Side-chain replacements in a minibinder against a YdhG-like protein

The target is a bacterial YdhG-like domain-containing protein.

Target sequence: MPKTVQALLEDIRLLGEEQFQVVEAVRELVKKTIKPLSEEVKYGGILFSSGVAFGGVFAYKEHISVEFSHGAKIKDEAGFLEGTGKGRRHIKLRNLGELSAKKLAKYFPLALAAAKGGA

Starting binder sequence: DPEDEEREWLLERADDFGEELREAWSARDVEEFDARFERVKTSTPEALEEFVEELHEARLEIARLEREAAQQ

All structures and effects on binding described here are computed predictions, not measurements.

1. With L10→Y and A63→I introduced, the binder's predicted affinity for the target falls sharply. In helix 1, Y10 rests against target Y43 as the leucine did. In helix 3, A63 touches target L14 and L15, whereas the branched isoleucine keeps only L15. It may fit poorly there, but the two replacements cannot be judged separately. The starting design remains the running best.

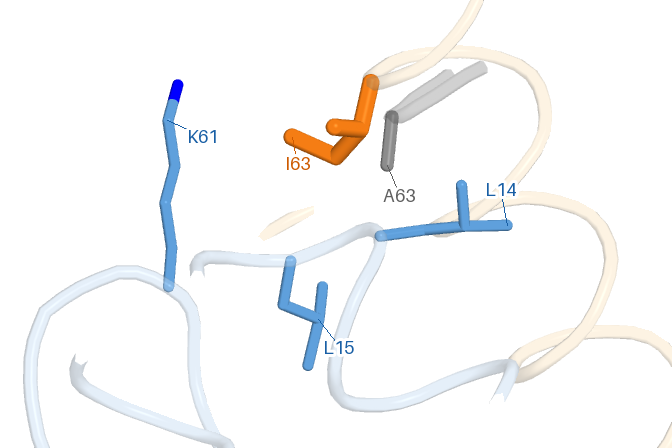
A63→I beside target L14, L15 and K61, with the old side chain gray, the new one orange and target residues blue. These views use one predicted model apiece and draw its polar contacts as dashes; only those that persist from model to model count as bonds in the text.

2. Under L10→Y and A27→R, modelled binding is better. Y10 again meets target Y43, pairing two aromatic rings, while position 27 in helix 2 has no lasting target contact before or after. Binder R13 gains a hydrogen bond to the backbone of target Y43, and binder W9 and F17 reach target S69 and G44, respectively. Neither replacement is isolated, but the result points to I63 as the likely liability in design 1. This becomes the running best.

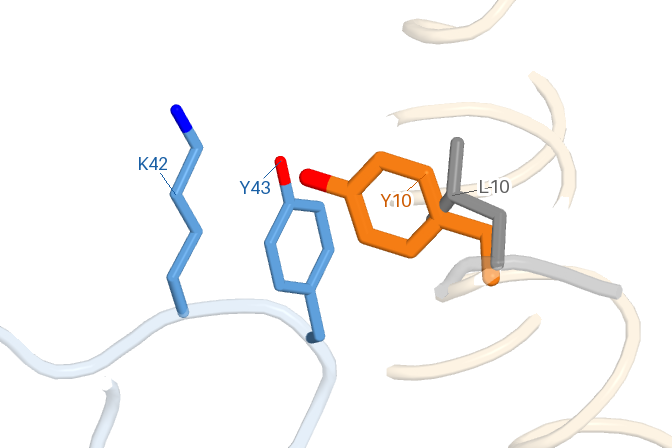
L10→Y beside target K42 and Y43.

3. With E8→R and D16→E, the expected affinity falls steeply. Position 8 only grazes target R88 either way, though arginine brings a like charge toward it. The longer E16 still touches target Y60 but loses the aspartate's hydrogen bond to it. Either change could be costly, and neither is kept.

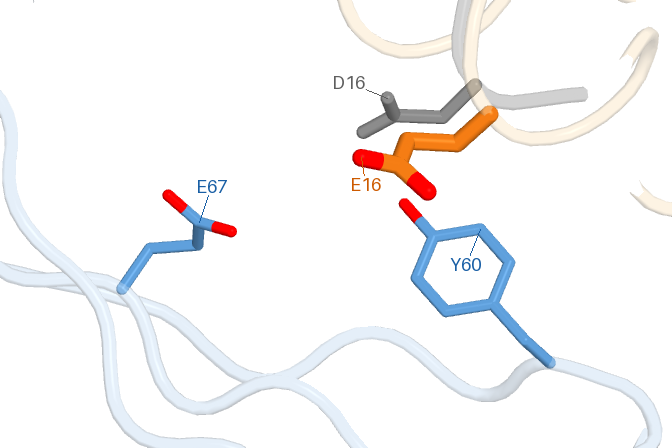
D16→E near target Y60 and E67.

4. With W9→Y introduced, computed affinity drops a long way. The tryptophan, in helix 1, spreads across target Y43, L47, F58, E67, S69 and R88, while tyrosine reaches only Y43. The broad indole ring appears to cover a surface that a single ring cannot. W9 stays.

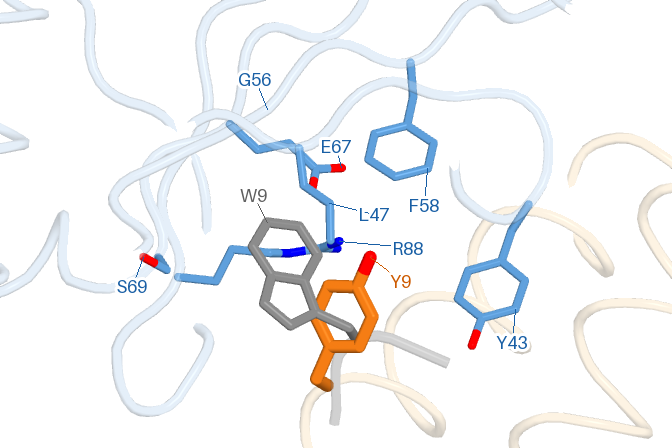
W9→Y among target Y43, L47, F58, E67, S69 and R88.

5. Under E5→D and E6→D, predicted binding is much worse. Both side chains keep their charge but shorten. Position 5 trades glancing contact with target S69 and H70 for an equally light touch on R88. D6 forms a salt bridge to target K42 and a hydrogen bond to Y43, where E6 lay against the ring. Binder R13 meanwhile loses its bond to the Y43 backbone, so the new polar contacts may come at the expense of a better arrangement. Both glutamates stay.

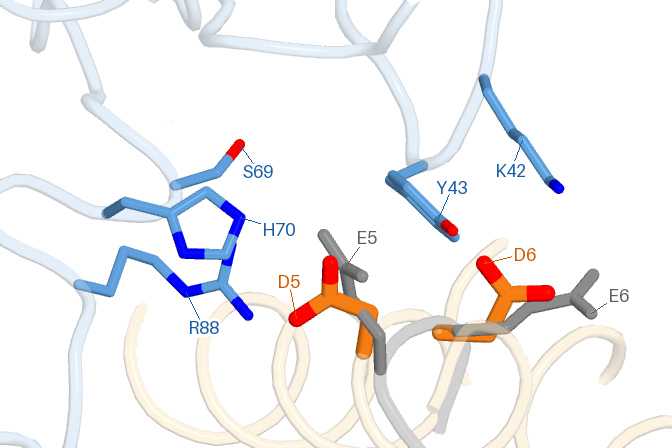
E5→D and E6→D near target K42, Y43, S69, H70 and R88.

6. With E20→D, modelled affinity falls sharply. Like the glutamate, D20 in helix 1 lies against target Y60 and K61 and hydrogen-bonds to the K61 backbone, so its own contacts do not explain the loss. Farther away, hydrogen bonds from binder R13 to target Y43 and from binder H56 to target D11 disappear. The running best is unchanged.

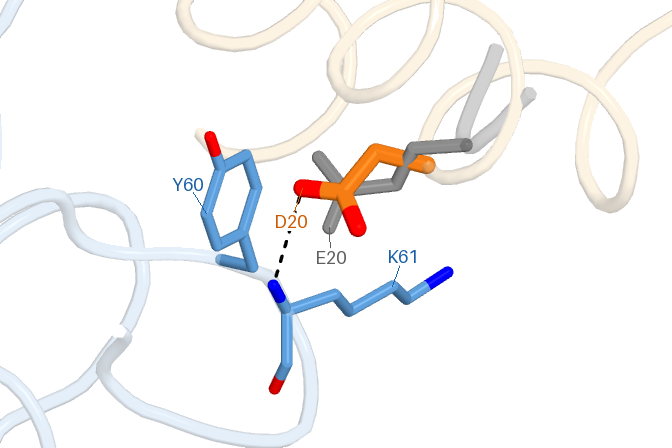
E20→D beside target Y60 and K61.

7. With Y10→M and R67→L introduced, the expected affinity holds about steady. Methionine preserves the contact with target Y43, suggesting that position 10 need not be aromatic. In helix 3, L67 gives up the arginine's hydrogen bonds to the backbone of target R13 and L14 and only brushes L14. Those bonds may matter little, or new contacts from binder E49 and V52 to target Y43 may compensate. The pair is not carried forward.

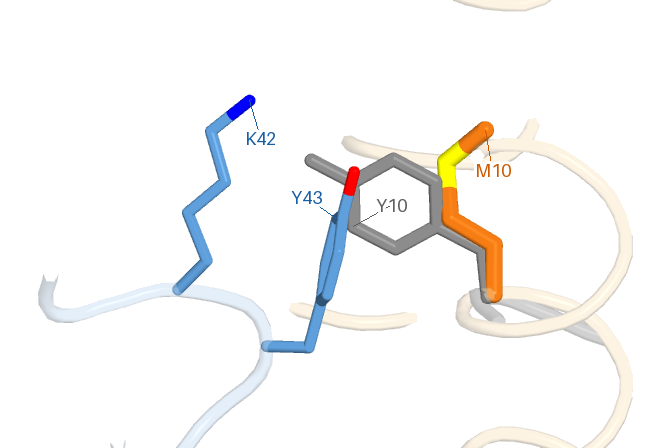
Y10→M beside target K42 and Y43.

8. Under R13→N and E57→A, computed binding is far worse. In the running best, binder R13 lies against target F58, hydrogen-bonds to Y60 and the Y43 backbone, and forms a salt bridge with E67. Binder E57 sits near the like-charged target D11. The new complex cannot be placed reliably, so its contacts are unknown, though a short, neutral asparagine seems unlikely to do the arginine's work. Both replacements are dropped.

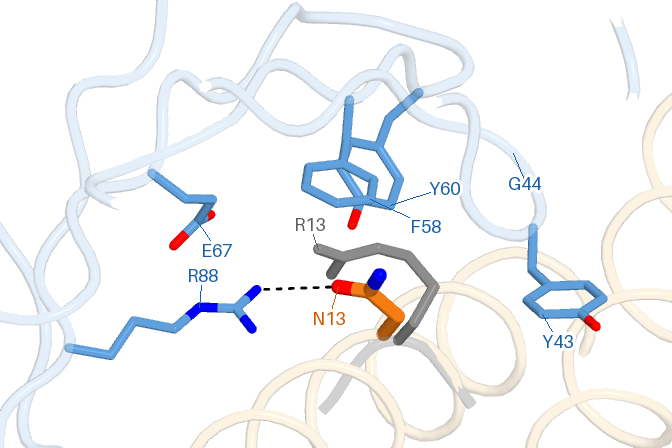
R13→N with target Y43, F58, Y60 and E67.

9. With R59→M and L60→F, predicted affinity falls. Both sit in helix 3. M59 still touches target L15 but loses the hydrogen bond to the backbone of target A59. Where L60 meets target D11, L14 and L15, the larger F60 leaves L14 and extends to L8 and I12. Binder H56 also shifts from target D11 to G44. The added hydrophobic reach apparently fails to repay these changes, and neither replacement is kept.

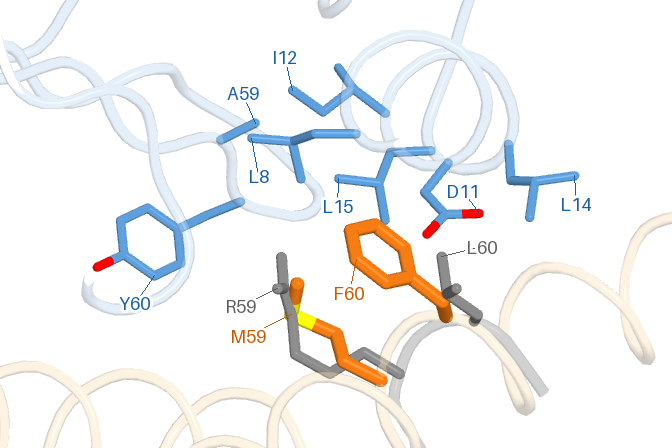
R59→M and L60→F near target L8, D11, I12, L14, L15 and A59.

10. With E53→R and A63→L introduced, modelled affinity drops heavily. R53 in helix 3 reaches target Y43, whereas E53 had no stable partner, and binder E6, W9 and R13 lose interactions with that residue. L63 touches target L14 and L15 just as alanine did. Competition for Y43 is one plausible cause, and excess bulk at 63, echoing design 1, is another. Design 2 remains the running best.

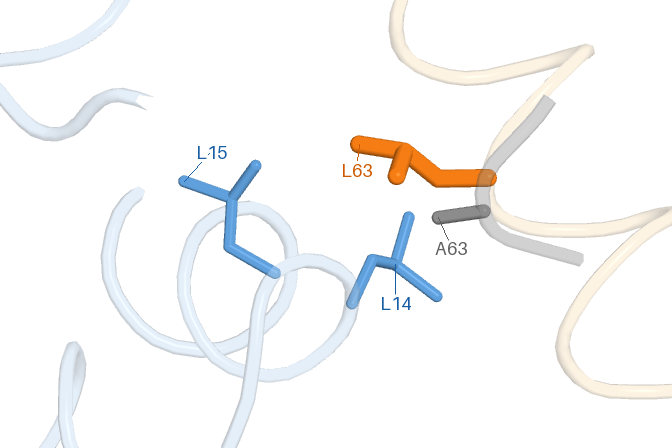
A63→L beside target L14 and L15.

11. Under E5→S and R13→F, binding is expected to be much worse. S5 loses the faint contact with target S69 and H70. F13 sits against target Y43 and F58, but its ring can supply neither the arginine's hydrogen bonds nor its salt bridge to target E67. That polar loss is the likelier cause, although it is not isolated. The pair is set aside.

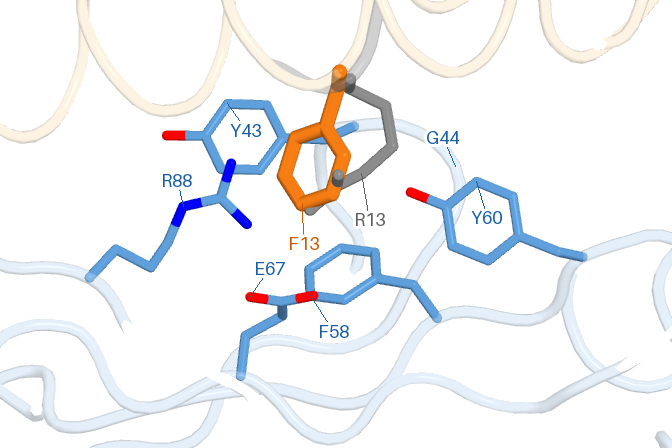
R13→F among target Y43, F58, Y60 and E67.

12. With E12→D and R13→L, computed affinity falls steeply. D12 turns a marginal contact with target R88 into a salt bridge, while L13 retains only target F58 among the arginine's partners. Every replacement of binder R13 so far has had a companion, but their shared outcome suggests that this site needs the arginine's length, charge and hydrogen bonding. Neither change is adopted.

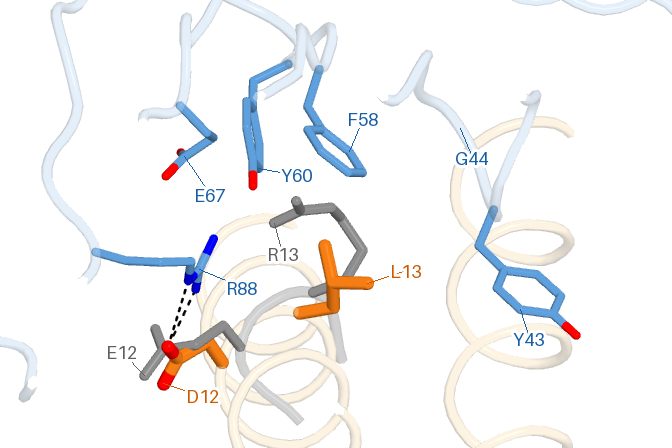
E12→D and R13→L near target Y43, F58, Y60, E67 and R88.

13. With L60→F introduced alone, predicted affinity drops sharply. The ring keeps target D11 and L15 but loses L14. Across the interface, binder W9, R13 and F17 lose contacts with target S69, Y43 and G44, respectively. A rigid, bulky group on helix 3 may therefore disturb how helix 1 sits. The running best is unchanged.

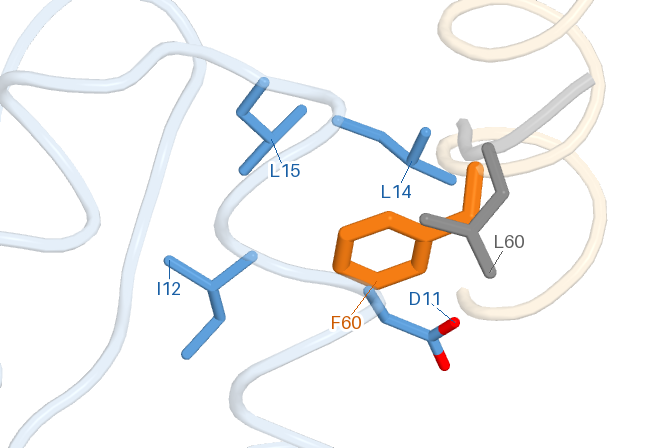
L60→F beside target D11, I12, L14 and L15.

14. Under E5→R, modelled binding is far worse. The glutamate skims target S69 and H70, and the arginine skims H70 and R88. Such light contacts hardly explain so large an effect. Repulsion from target R88 could contribute, though it would not account for the losses in the designs carrying D5 or S5. E5 stays.

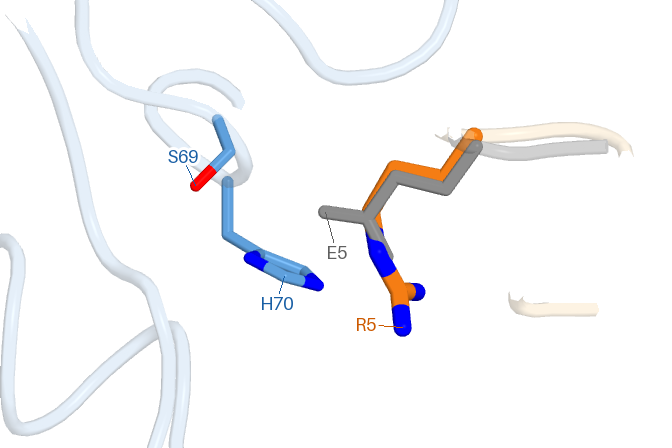
E5→R near target S69 and H70.

15. With W9→F and E20→S, the expected affinity falls a long way. F9 holds target L47, F58 and R88 but lets go of Y43, E67 and S69. S20 loses the glutamate's hold on target Y60 and K61 altogether. The result agrees with design 4 that a single ring is probably too small at 9, although the serine may share the cost. Both are discarded.

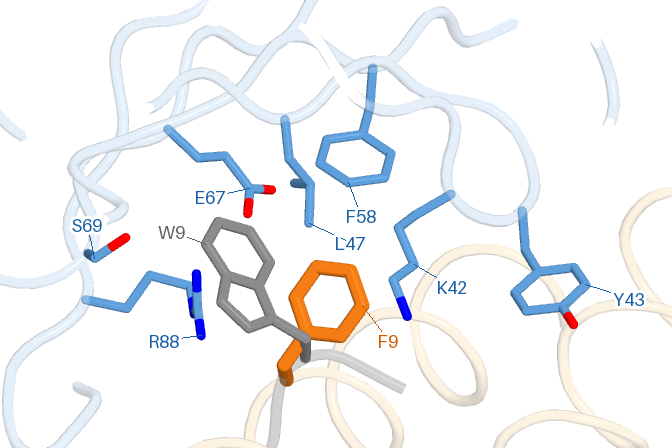
W9→F among target Y43, L47, F58, E67, S69 and R88.

16. With D16→G introduced, computed affinity rises. The aspartate in helix 1 touches and hydrogen-bonds to target Y60, but it also holds a negative charge close to target E67. Glycine removes that charge and scarcely meets Y60. Relief of repulsion plausibly outweighs both the lost bond and glycine's usual cost to a helix. The E16 of design 3 also lost the bond, but kept an acid in the region. This becomes the running best.

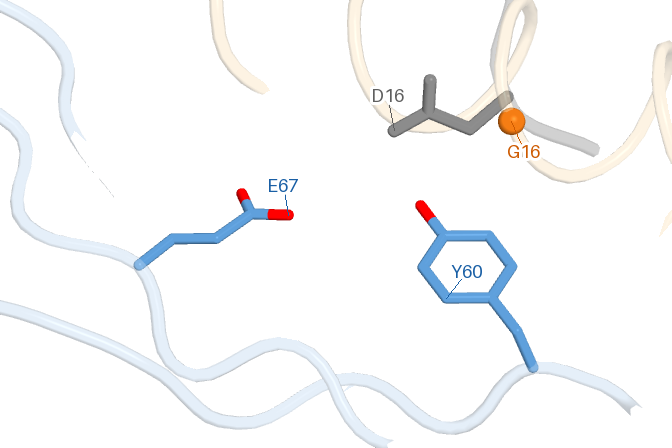
D16→G near target Y60 and E67.

17. Under E6→Y and L60→F, predicted binding is worse. Y6 lies against target Y43 as the glutamate did. F60 keeps target D11, L14 and L15 and adds I12, but binder H56 moves from target D11 toward M1 and P2, and binder R59 leaves target L15. Phenylalanine again seems to unsettle other contacts, while the effect of Y6 is unresolved. Design 16 remains the running best.

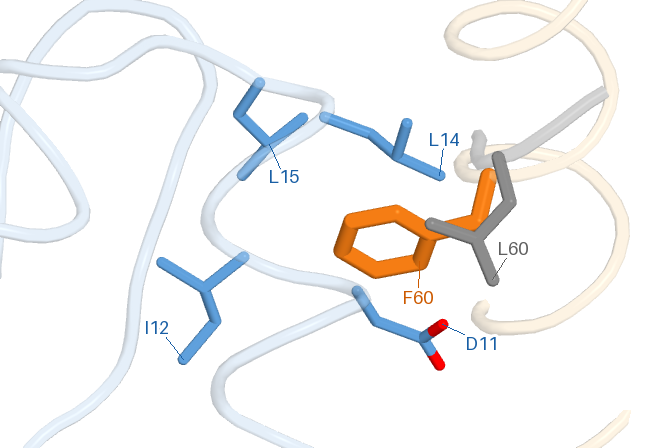
L60→F with target D11, I12, L14 and L15.

18. With E20→D and L60→Q, modelled affinity rises. D20 preserves the contacts with target Y60 and K61, including the backbone hydrogen bond. Q60 gives up target L14 and L15 but stays against D11 and bonds to its backbone, which a leucine side chain cannot do. Binder E57 also no longer sits close to the like-charged D11. Since E20→D alone fared badly in design 6, glutamine is the likelier source of the gain, but that design still had D16, so the comparison is imperfect. Both replacements are kept.

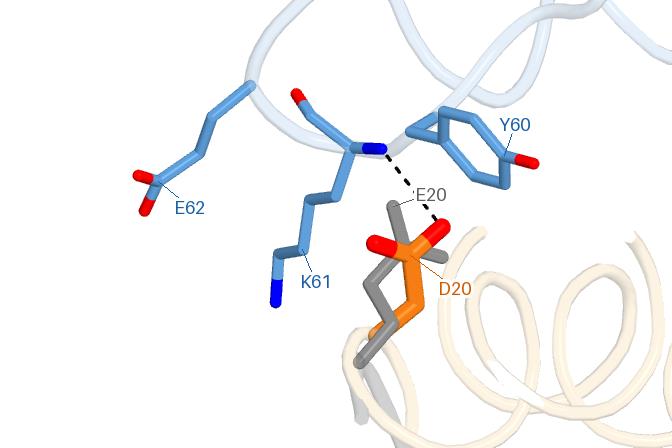
E20→D beside target Y60, K61 and E62.

Design 18 is the best overall and is predicted to bind far better than the starting design. It carries L10→Y, D16→G, E20→D, A27→R and L60→Q.

Final binder sequence: DPEDEEREWYLERADGFGEDLREAWSRRDVEEFDARFERVKTSTPEALEEFVEELHEARQEIARLEREAAQQ

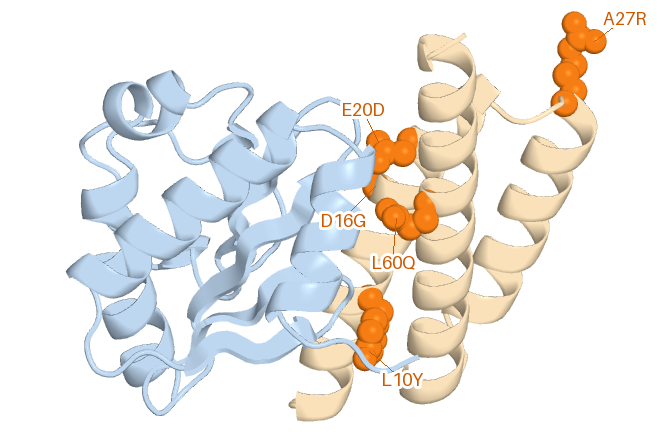
The whole final complex, with the target pale blue, the binder pale orange and side chains that differ from the start as orange spheres.

The predictions favor a binder anchored by W9 and R13 on helix 1. Tryptophan covers the surface around target Y43, L47 and F58, while arginine links target Y43, Y60 and E67 through hydrogen bonds and charge. Around them, the favored designs have tyrosine at 10 against target Y43 (methionine appears tolerable), F17 against target Y60, glycine in place of an acid at 16, and glutamates at 5, 6 and 8. They keep an acid at 20 to meet target K61, with aspartate succeeding only alongside G16 and Q60.

On helix 3, the predictions favor H56 and a flexible, hydrogen-bonding Q60 against target D11, R59 bonded to the backbone of target A59, and a small A63 beside target L14. They argue against smaller rings at 9, arginine at 5 and phenylalanine at 60, and, on the evidence of paired replacements only, against removing R13 or enlarging A63.